The starting design was a small helical binder set against a response regulatory domain-containing protein from Chloroflexota.

Target sequence: MSIQKPPMDRTRIVIVDDQRELADMLSHVLTDEGYDVTVCSDGREAMRCVKDKQPAALILDVMMPETDGFEVLRQLRNDPAGRKLPVVLMSAAWRSHEKQRHIGTTLDIAPTVVLPKPFELAELDRCLRQLGVAPHQIA

Starting binder sequence: SIKEKLDKVMEKVEKLLEEVDPDDKEKIKKLLEFGEETDDEDDIFFIFILLFIILASFDDEKDFREALEIYKEL

Structure prediction before any mutation:
Amino acid sequence: MSIQKPPMDRTRIVIVDDQRELADMLSHVLTDEGYDVTVCSDGREAMRCVKDKQPAALILDVMMPETDGFEVLRQLRNDPAGRKLPVVLMSAAWRSHEKQRHIGTTLDIAPTVVLPKPFELAELDRCLRQLGVAPHQIA
Amino acid sequence: SIKEKLDKVMEKVEKLLEEVDPDDKEKIKKLLEFGEETDDEDDIFFIFILLFIILASFDDEKDFREALEIYKEL
């Protein structure tokens, strides 16, 4: 009979994206990396998801047909629960990915990194690291 | 025309420069300078996204909605 160890605190991520297949794939990949992932497929419920889960980061898609992702971002930044919350903002494809690096610096008042689609997992990992987010929180 | 729409949104952000910390102000000024100089459509769309990130952080719903209406015309 083994002694049960306390569960480790996994870094919580909320994904807001109504494209079910993409959101499920991202959730699977990030869970395998050690994150605790919740998918919020209705952008109108994004603030409730954020308040309920208190995540360390939000992955937000601006290309949602029923909900404007920029309006979600605005609601987030004007609420104390989301004012400083790191955000990876997924956007439409670019013709040249290299150019966005010159402008993509996060602001102190709005820690947001833009991630154009399509992207590789290494690019998502880099965005999260730039925001100071890792799979396991260490004190 | 797309550049003219970008200029209108940049003007809204320029009004906010006095409300931001010096480090953020300098980053925003560099963004606005790039927006004035570029004619590349991919750059212009990227700049719009960054301007929306900035506008979203301020309690000025009117300017945010006007900027969003301009963007949707693209």
């Amino acid at each position: 009979m083994s002694i049960q160890k306390p569960p480790m605190d996994r870094t919580r991520i909320v994904i807001v994206d109504d494209q079910r297949e993409l959101a499920d794939m991202l959730s699977h990949v990030l869970t395998d990396e050690g994150y605790d992932v919740t998918v919020c497929s209705d952008g109108r419920e994004a603030m409730r998801c954020v308040k309920d889960k208190q995540p360390a980061a939000l992955i937000l898609d601006v290309m949602m047909p029923e909900t404007d992702g920029f309006e979600v971002l605005r609601q987030l930044r004007n609420d104390p629960a989301g004012r400083k919350l790191p955000v990876v903002l997924m956007s439409a494809a670019w013709r040249s990915h290299e150019k966005q690096r010159h402008i993509g610096t996060t602001l102190d008042i709005a820690p947001t990194v833009v991630l154009p689609k399509p992207f590789e997992l290494a690019e998502l990992d880099r965005c999260l690291r730039q925001l100071g987010v890792a799979p396991h929180q260490i004190a | 025309s797309i550049k003219e729409k970008l200029d209108k949104v940049m003007e809204k952000v320029e009004k906010l420069l006095e409300e931001v910390d010096p480090d953020d102000k300098e980053k925003i000024k560099k963004l606005l300078e790039f927006g004035e100089e570029t004619d590349d459509e991919d750059d212009i769309f990227f700049i719009f996204i960054l301007l929306f990130i900035i506008l979203a952080s301020f309690d000025d719903e009117k300017d945010f909605r006007e900027a969003l209406e301009i963007y949707k015309e693209l």

The binder's third helix formed the middle of the interface, laying F45, F46, I49, L50, F52 and I53 against a largely nonpolar target surface that included F70, L89, W94, I103 and V114. Its second helix ran beside the target loop from I103 to I109, and its fourth met target D68, F70, E71 and R74. All structures and outcomes described here were computed, and none has been verified by experiment. Each mutant was built on the best design so far, called the reference, and compared with it.

## Mutant 1: F52Y and I54R

With F52Y and I54R, the binder was predicted to fall far short of the reference. Binder F52 had rested on target F70, and I54 on target L107. The mutant could not be placed reliably, so its contacts were unknown. A hydroxyl or a charge may have been costly to bury at these nonpolar sites.

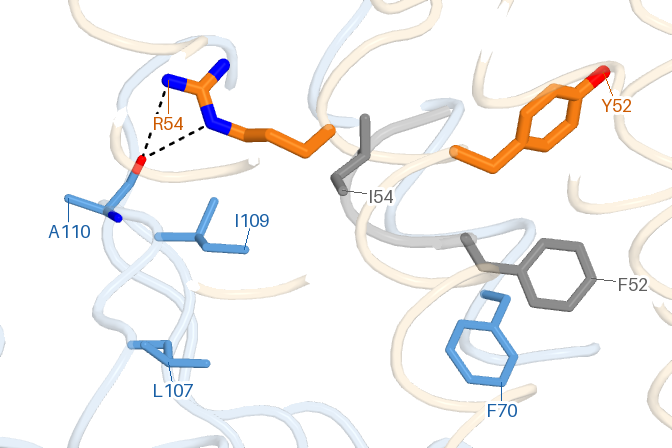
I54R and F52Y near target F70, L107, I109 and A110, with old side chains in gray, new ones in orange and target residues in blue. Dashes in these pictures mark polar contacts in a single prediction; the text counts only contacts that most of the models share.

## Mutant 2: R65K

The computed verdict on R65K was improved binding. Lysine kept the positive charge and, like arginine, only grazed target E71, so the site itself offered little explanation. Elsewhere, binder D24 and S57 gained contact with target I109. The mutant became the reference.

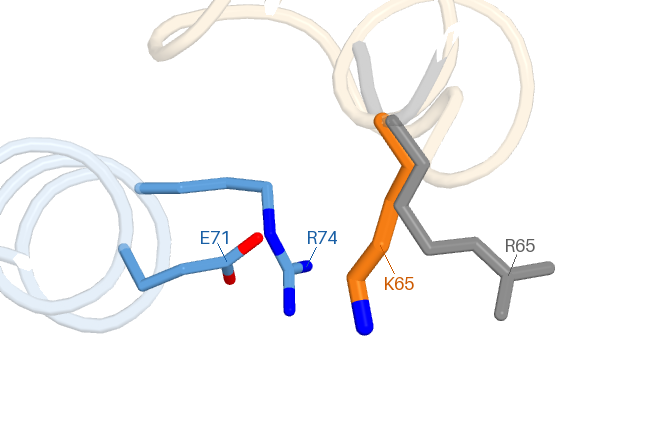
R65K beside target E71 and R74.

## Mutant 3: F34M

If tested, F34M would be expected to come out about level with the reference. The binder's ring had leaned on target I103, whereas methionine found no lasting partner. That contact apparently contributed little, and the change was not kept.

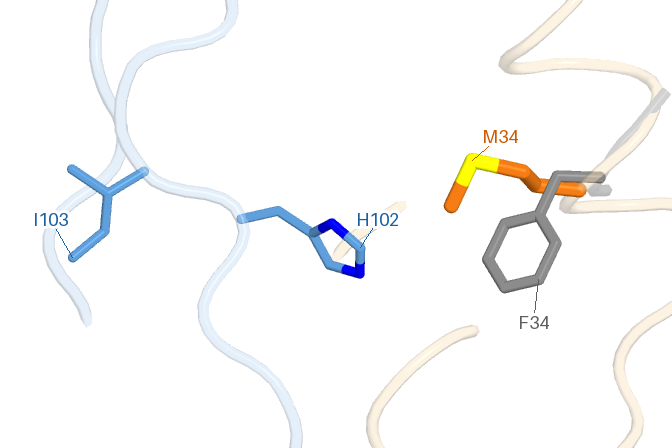
F34M beside target H102 and I103.

## Mutant 4: D43E and F52M

Carrying D43E and F52M, the binder outperformed the reference in the prediction. Either acid at position 43 only brushed target K99. Methionine took over the contact with target F70, which binder Y71 now also reached, while S57 lost target I109. A flexible nonpolar chain may have fitted well around F70, though neither change was tried alone. Both were carried forward.

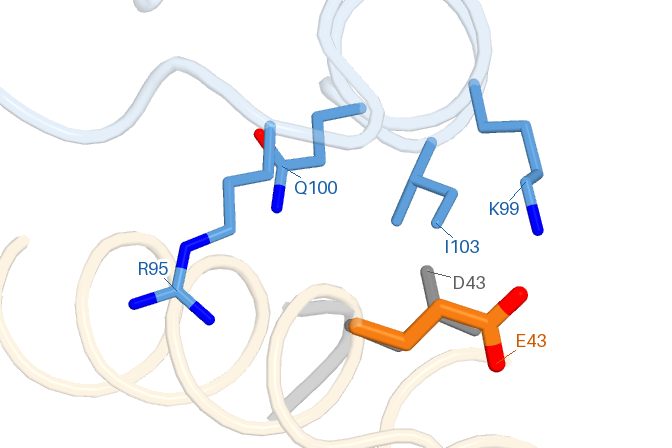
D43E among target R95, K99, Q100 and I103.

## Mutant 5: D24S and L68F

For D24S with L68F, the modelled verdict was greatly reduced binding. Binder D24 had lain against target L107, D108 and I109 and hydrogen-bonded to that loop's backbone; serine held none of this. Binder K27 also lost its bond to target T106, and D42 its salt bridge with R95. Phenylalanine at 68 met the same target residues as leucine, D68 and F70, making the loosened loop the likelier cause.

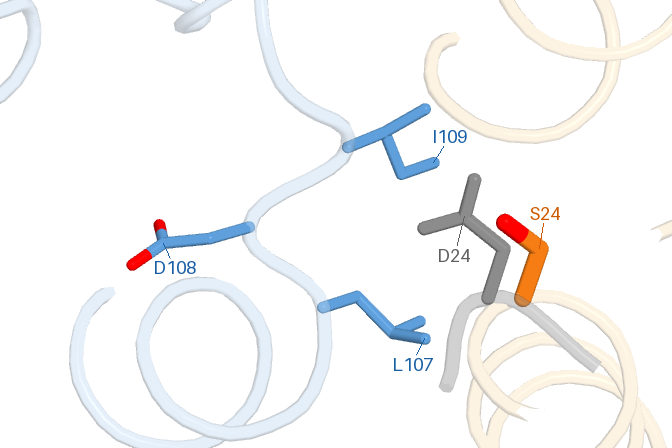
D24S beside target L107, D108 and I109.

## Mutant 6: F46Q

In a test, F46Q should roughly match the reference, according to the prediction. Phenylalanine had touched target A93, Q100, V114 and P116. Glutamine kept Q100 and turned to W94 and I103, which binder E43 also gained. The new contacts seemed to offset the old, and the reference stood.

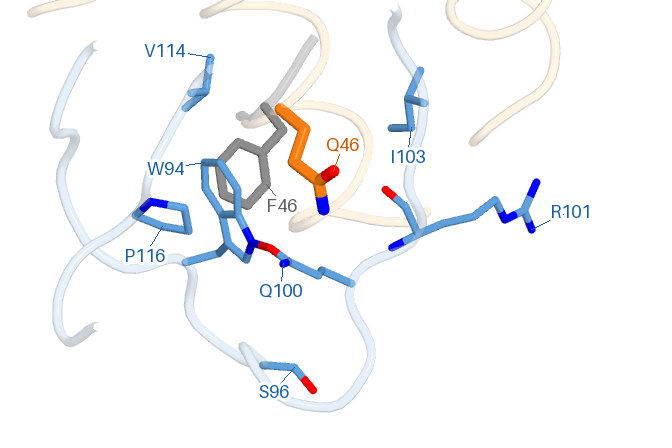
F46Q among target W94, S96, Q100, R101, I103, V114 and P116.

## Mutant 7: D24N and I54V

The binder bearing D24N and I54V was computed to surpass the reference. Asparagine removed a negative charge near target D108, stayed against I109 and hydrogen-bonded to the backbone of A110. The smaller valine traded target L107 for I109. Relief of repulsion with a backbone bond preserved could explain the gain, which came despite the loss of binder K27's bond to T106 and D42's bridge to R95. The two changes were adopted together and shared the credit.

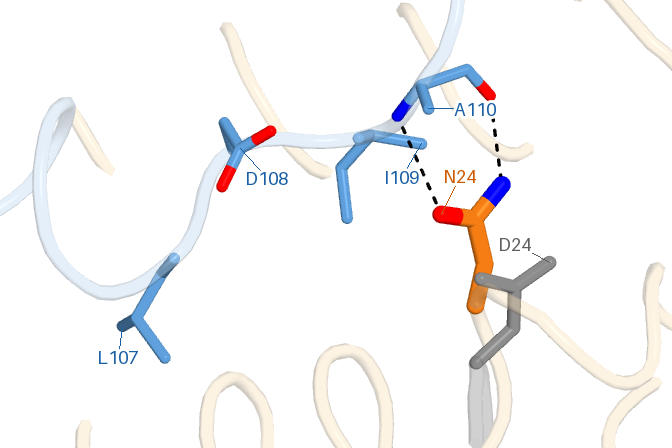
D24N beside target L107, D108, I109 and A110.

## Mutant 8: A56L

A56L drew a prediction of much weaker binding. Alanine had sat against target L73 and R74, with its backbone hydrogen-bonded to N78. Leucine kept those neighbours but lost the bond, while binder I53 left target L73 and N24 released A110. The larger side chain probably propped the surfaces apart, and it was dropped.

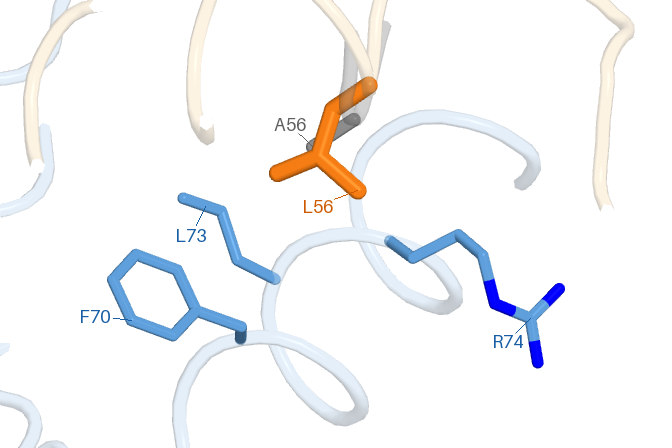
A56L against target F70, L73 and R74.

## Mutant 9: L31M and F64Q

Put to a test, L31M with F64Q would be expected to finish far behind the reference. Methionine preserved the binder's contact with target L107. Binder F64, however, had spanned target F70, E71 and R74, and glutamine retained only R74. Losing that broad aromatic cover was the more plausible cause.

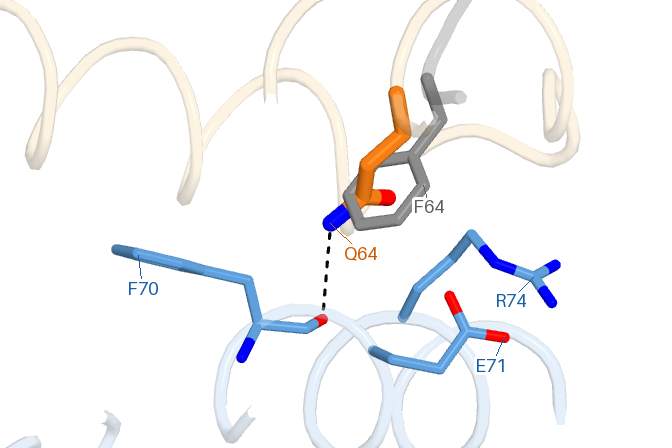
F64Q beside target F70, E71 and R74.

## Mutant 10: F46Q, S57A and F58V

With F46Q, S57A and F58V, the binder was predicted to outdo the reference. Glutamine kept target I103 and exchanged Q100, G104 and V114 for R101 and L107. Alanine settled against target R77, which serine had only skimmed, and position 58 stayed marginal to N78. Binder K27 gained hydrogen bonds to target T106 and the backbone of D108. Since F46Q alone had been neutral in an earlier reference, the benefit may have depended on its companions or the new background. All three were kept.

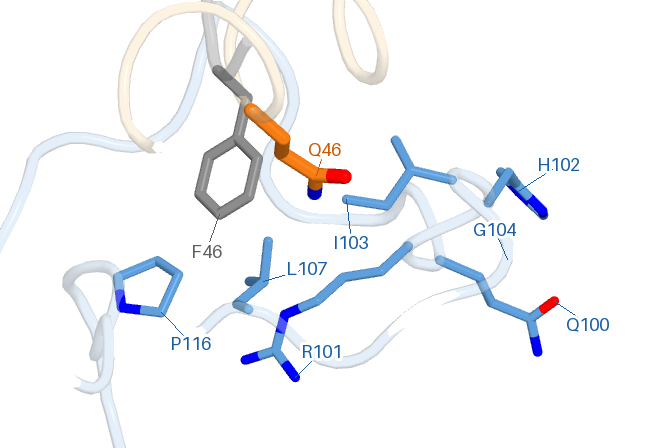
F46Q among target Q100, R101, H102, I103, G104, L107 and P116.

## Mutant 11: E43L and A56L

The modelled verdict on E43L with A56L was sharply reduced binding. Leucine at 43 touched target I103 as glutamate had. Leucine at 56 again cost the backbone bond to target N78, and binder K27 lost its bonds to T106 and D108. Although binder E61 picked up N78, the result echoed A56L alone and suggested crowding.

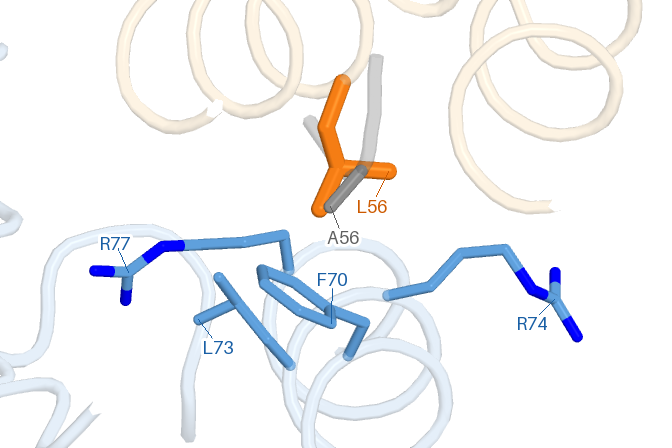
A56L against target F70, L73, R74 and R77.

## Mutant 12: D21S and L31F

If tested, D21S with L31F would be expected to trail the reference by a wide margin. Binder position 21 had no stable target partner in either form. L31 had lightly touched target I103 and I109, whereas phenylalanine pressed on T105 and L107. The ring may have displaced this loop, since binder N24 lost its bond to A110 and K27 lost bonds to T106 and D108.

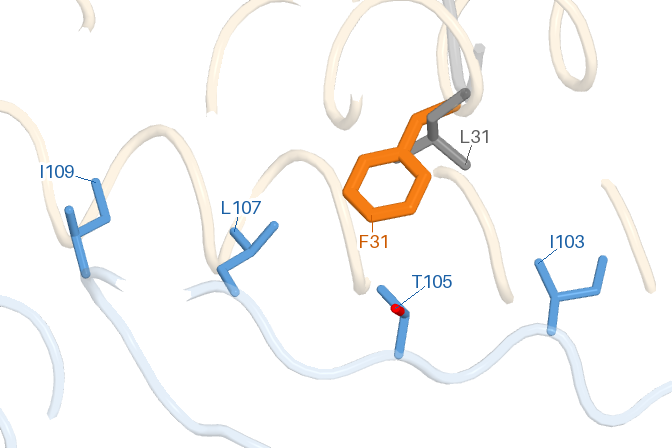
L31F beside target I103, T105, L107 and I109.

## Mutant 13: D59Q and Y71F

Given D59Q and Y71F, the binder was computed to perform much like the reference. Binder position 59 stayed at the fringe of target N78, and either ring at 71 rested on target F70. The tyrosine hydroxyl thus seemed dispensable. Neither change was retained.

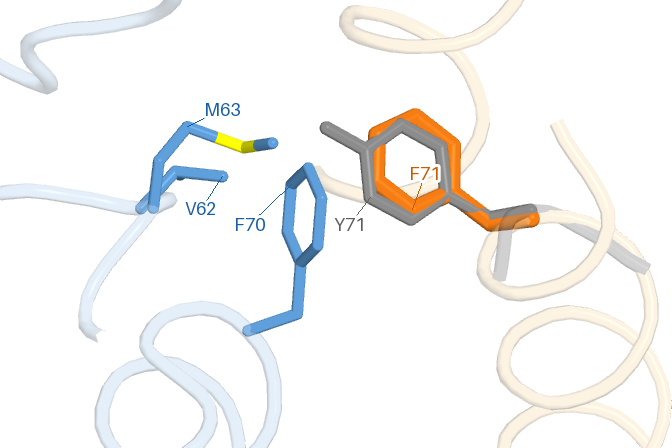
Y71F near target V62, M63 and F70.

## Mutant 14: Q46F and F64N

For Q46F with F64N, the predicted verdict was much poorer binding. The restored phenylalanine regained target Q100, G104 and V114, giving up R101 and L107, and binder K27 lost its bonds to T106. Asparagine at 64, like glutamine before it, held target R74 but abandoned F70 and E71. Earlier references had accommodated F46, so suspicion fell mainly on position 64.

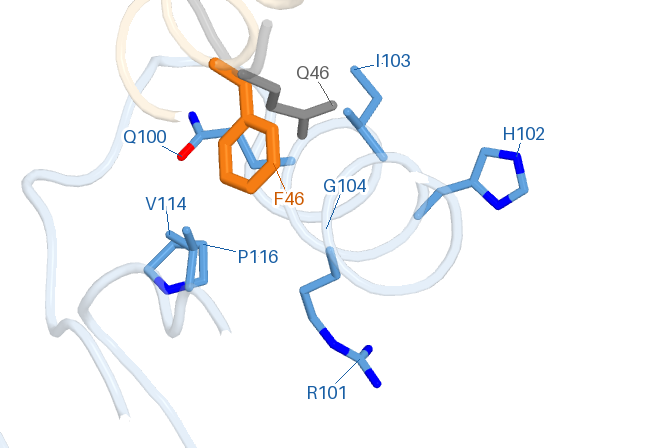
Q46F among target Q100, R101, H102, I103, G104, V114 and P116.

## Mutant 15: F34L and E43F

A test of F34L with E43F would be expected to end about even with the reference. Leucine at 34 weakened the contact with target I103, which binder I47 lost. Phenylalanine at 43 kept I103 and added R101 and H102. Gains and losses may have cancelled, and the reference remained.

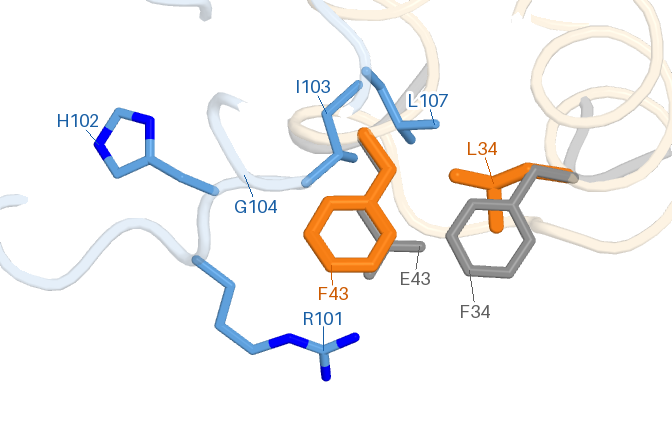
E43F and F34L near target R101, H102, I103, G104 and L107.

## Mutant 16: L50M and D59Y

With L50M and D59Y, the binder underperformed the reference in the prediction. Binder L50 had nestled against target L107, D108 and I109; methionine kept only L107 and reached toward V114. Binder K27 lost its bonds to T106, and Q46 left L107. Tyrosine at 59 remained peripheral, so branched leucine had probably supported the loop better. Both changes were discarded.

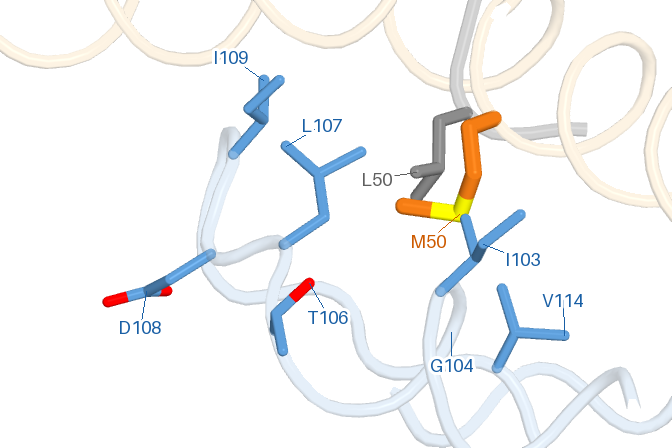
L50M among target I103, G104, T106, L107, D108, I109 and V114.

## The resulting design

The best design was mutant 10, which had accumulated D24N, D43E, F46Q, F52M, I54V, S57A, F58V and R65K. It was predicted to bind far better than the start, with a confidently modelled interface.

Final binder sequence: SIKEKLDKVMEKVEKLLEEVDPDNKEKIKKLLEFGEETDDEDEIFQIFILLMIVLAAVDDEKDFKEALEIYKEL

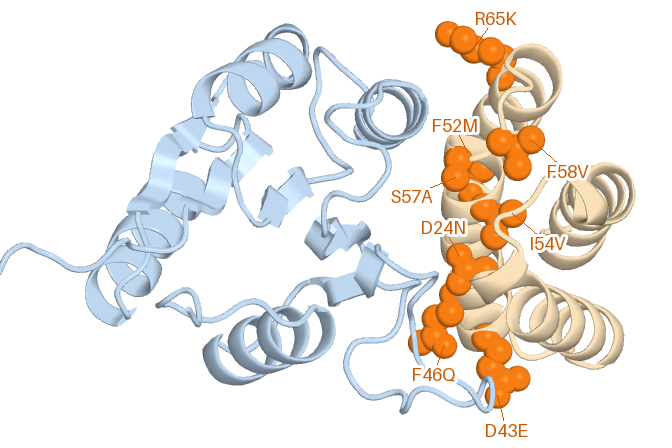
The final complex, with the target in pale blue, the binder in pale orange and side chains that differ from the start as orange spheres.

The predictions favored a nonpolar centre, with binder I49, M52 and I53 covering target F70, L73, L89 and V114, and an aromatic F64 spanning F70, E71 and R74. Beside these, they favored a small alanine at binder position 56, apparently allowing its backbone to reach target N78. Along the target loop from T105 to A110, they favored neutral, hydrogen-bonding N24, K27 for polar contacts, and branched aliphatic L50 and V54. Binder positions 34, 43, 46 and 71 were more forgiving.

The clearest thing to avoid was leucine at 56. Amides at 64, serine at 24, phenylalanine at 31, methionine at 50, and tyrosine at 52 with arginine at 54 were also disfavored, though each was seen only alongside another change.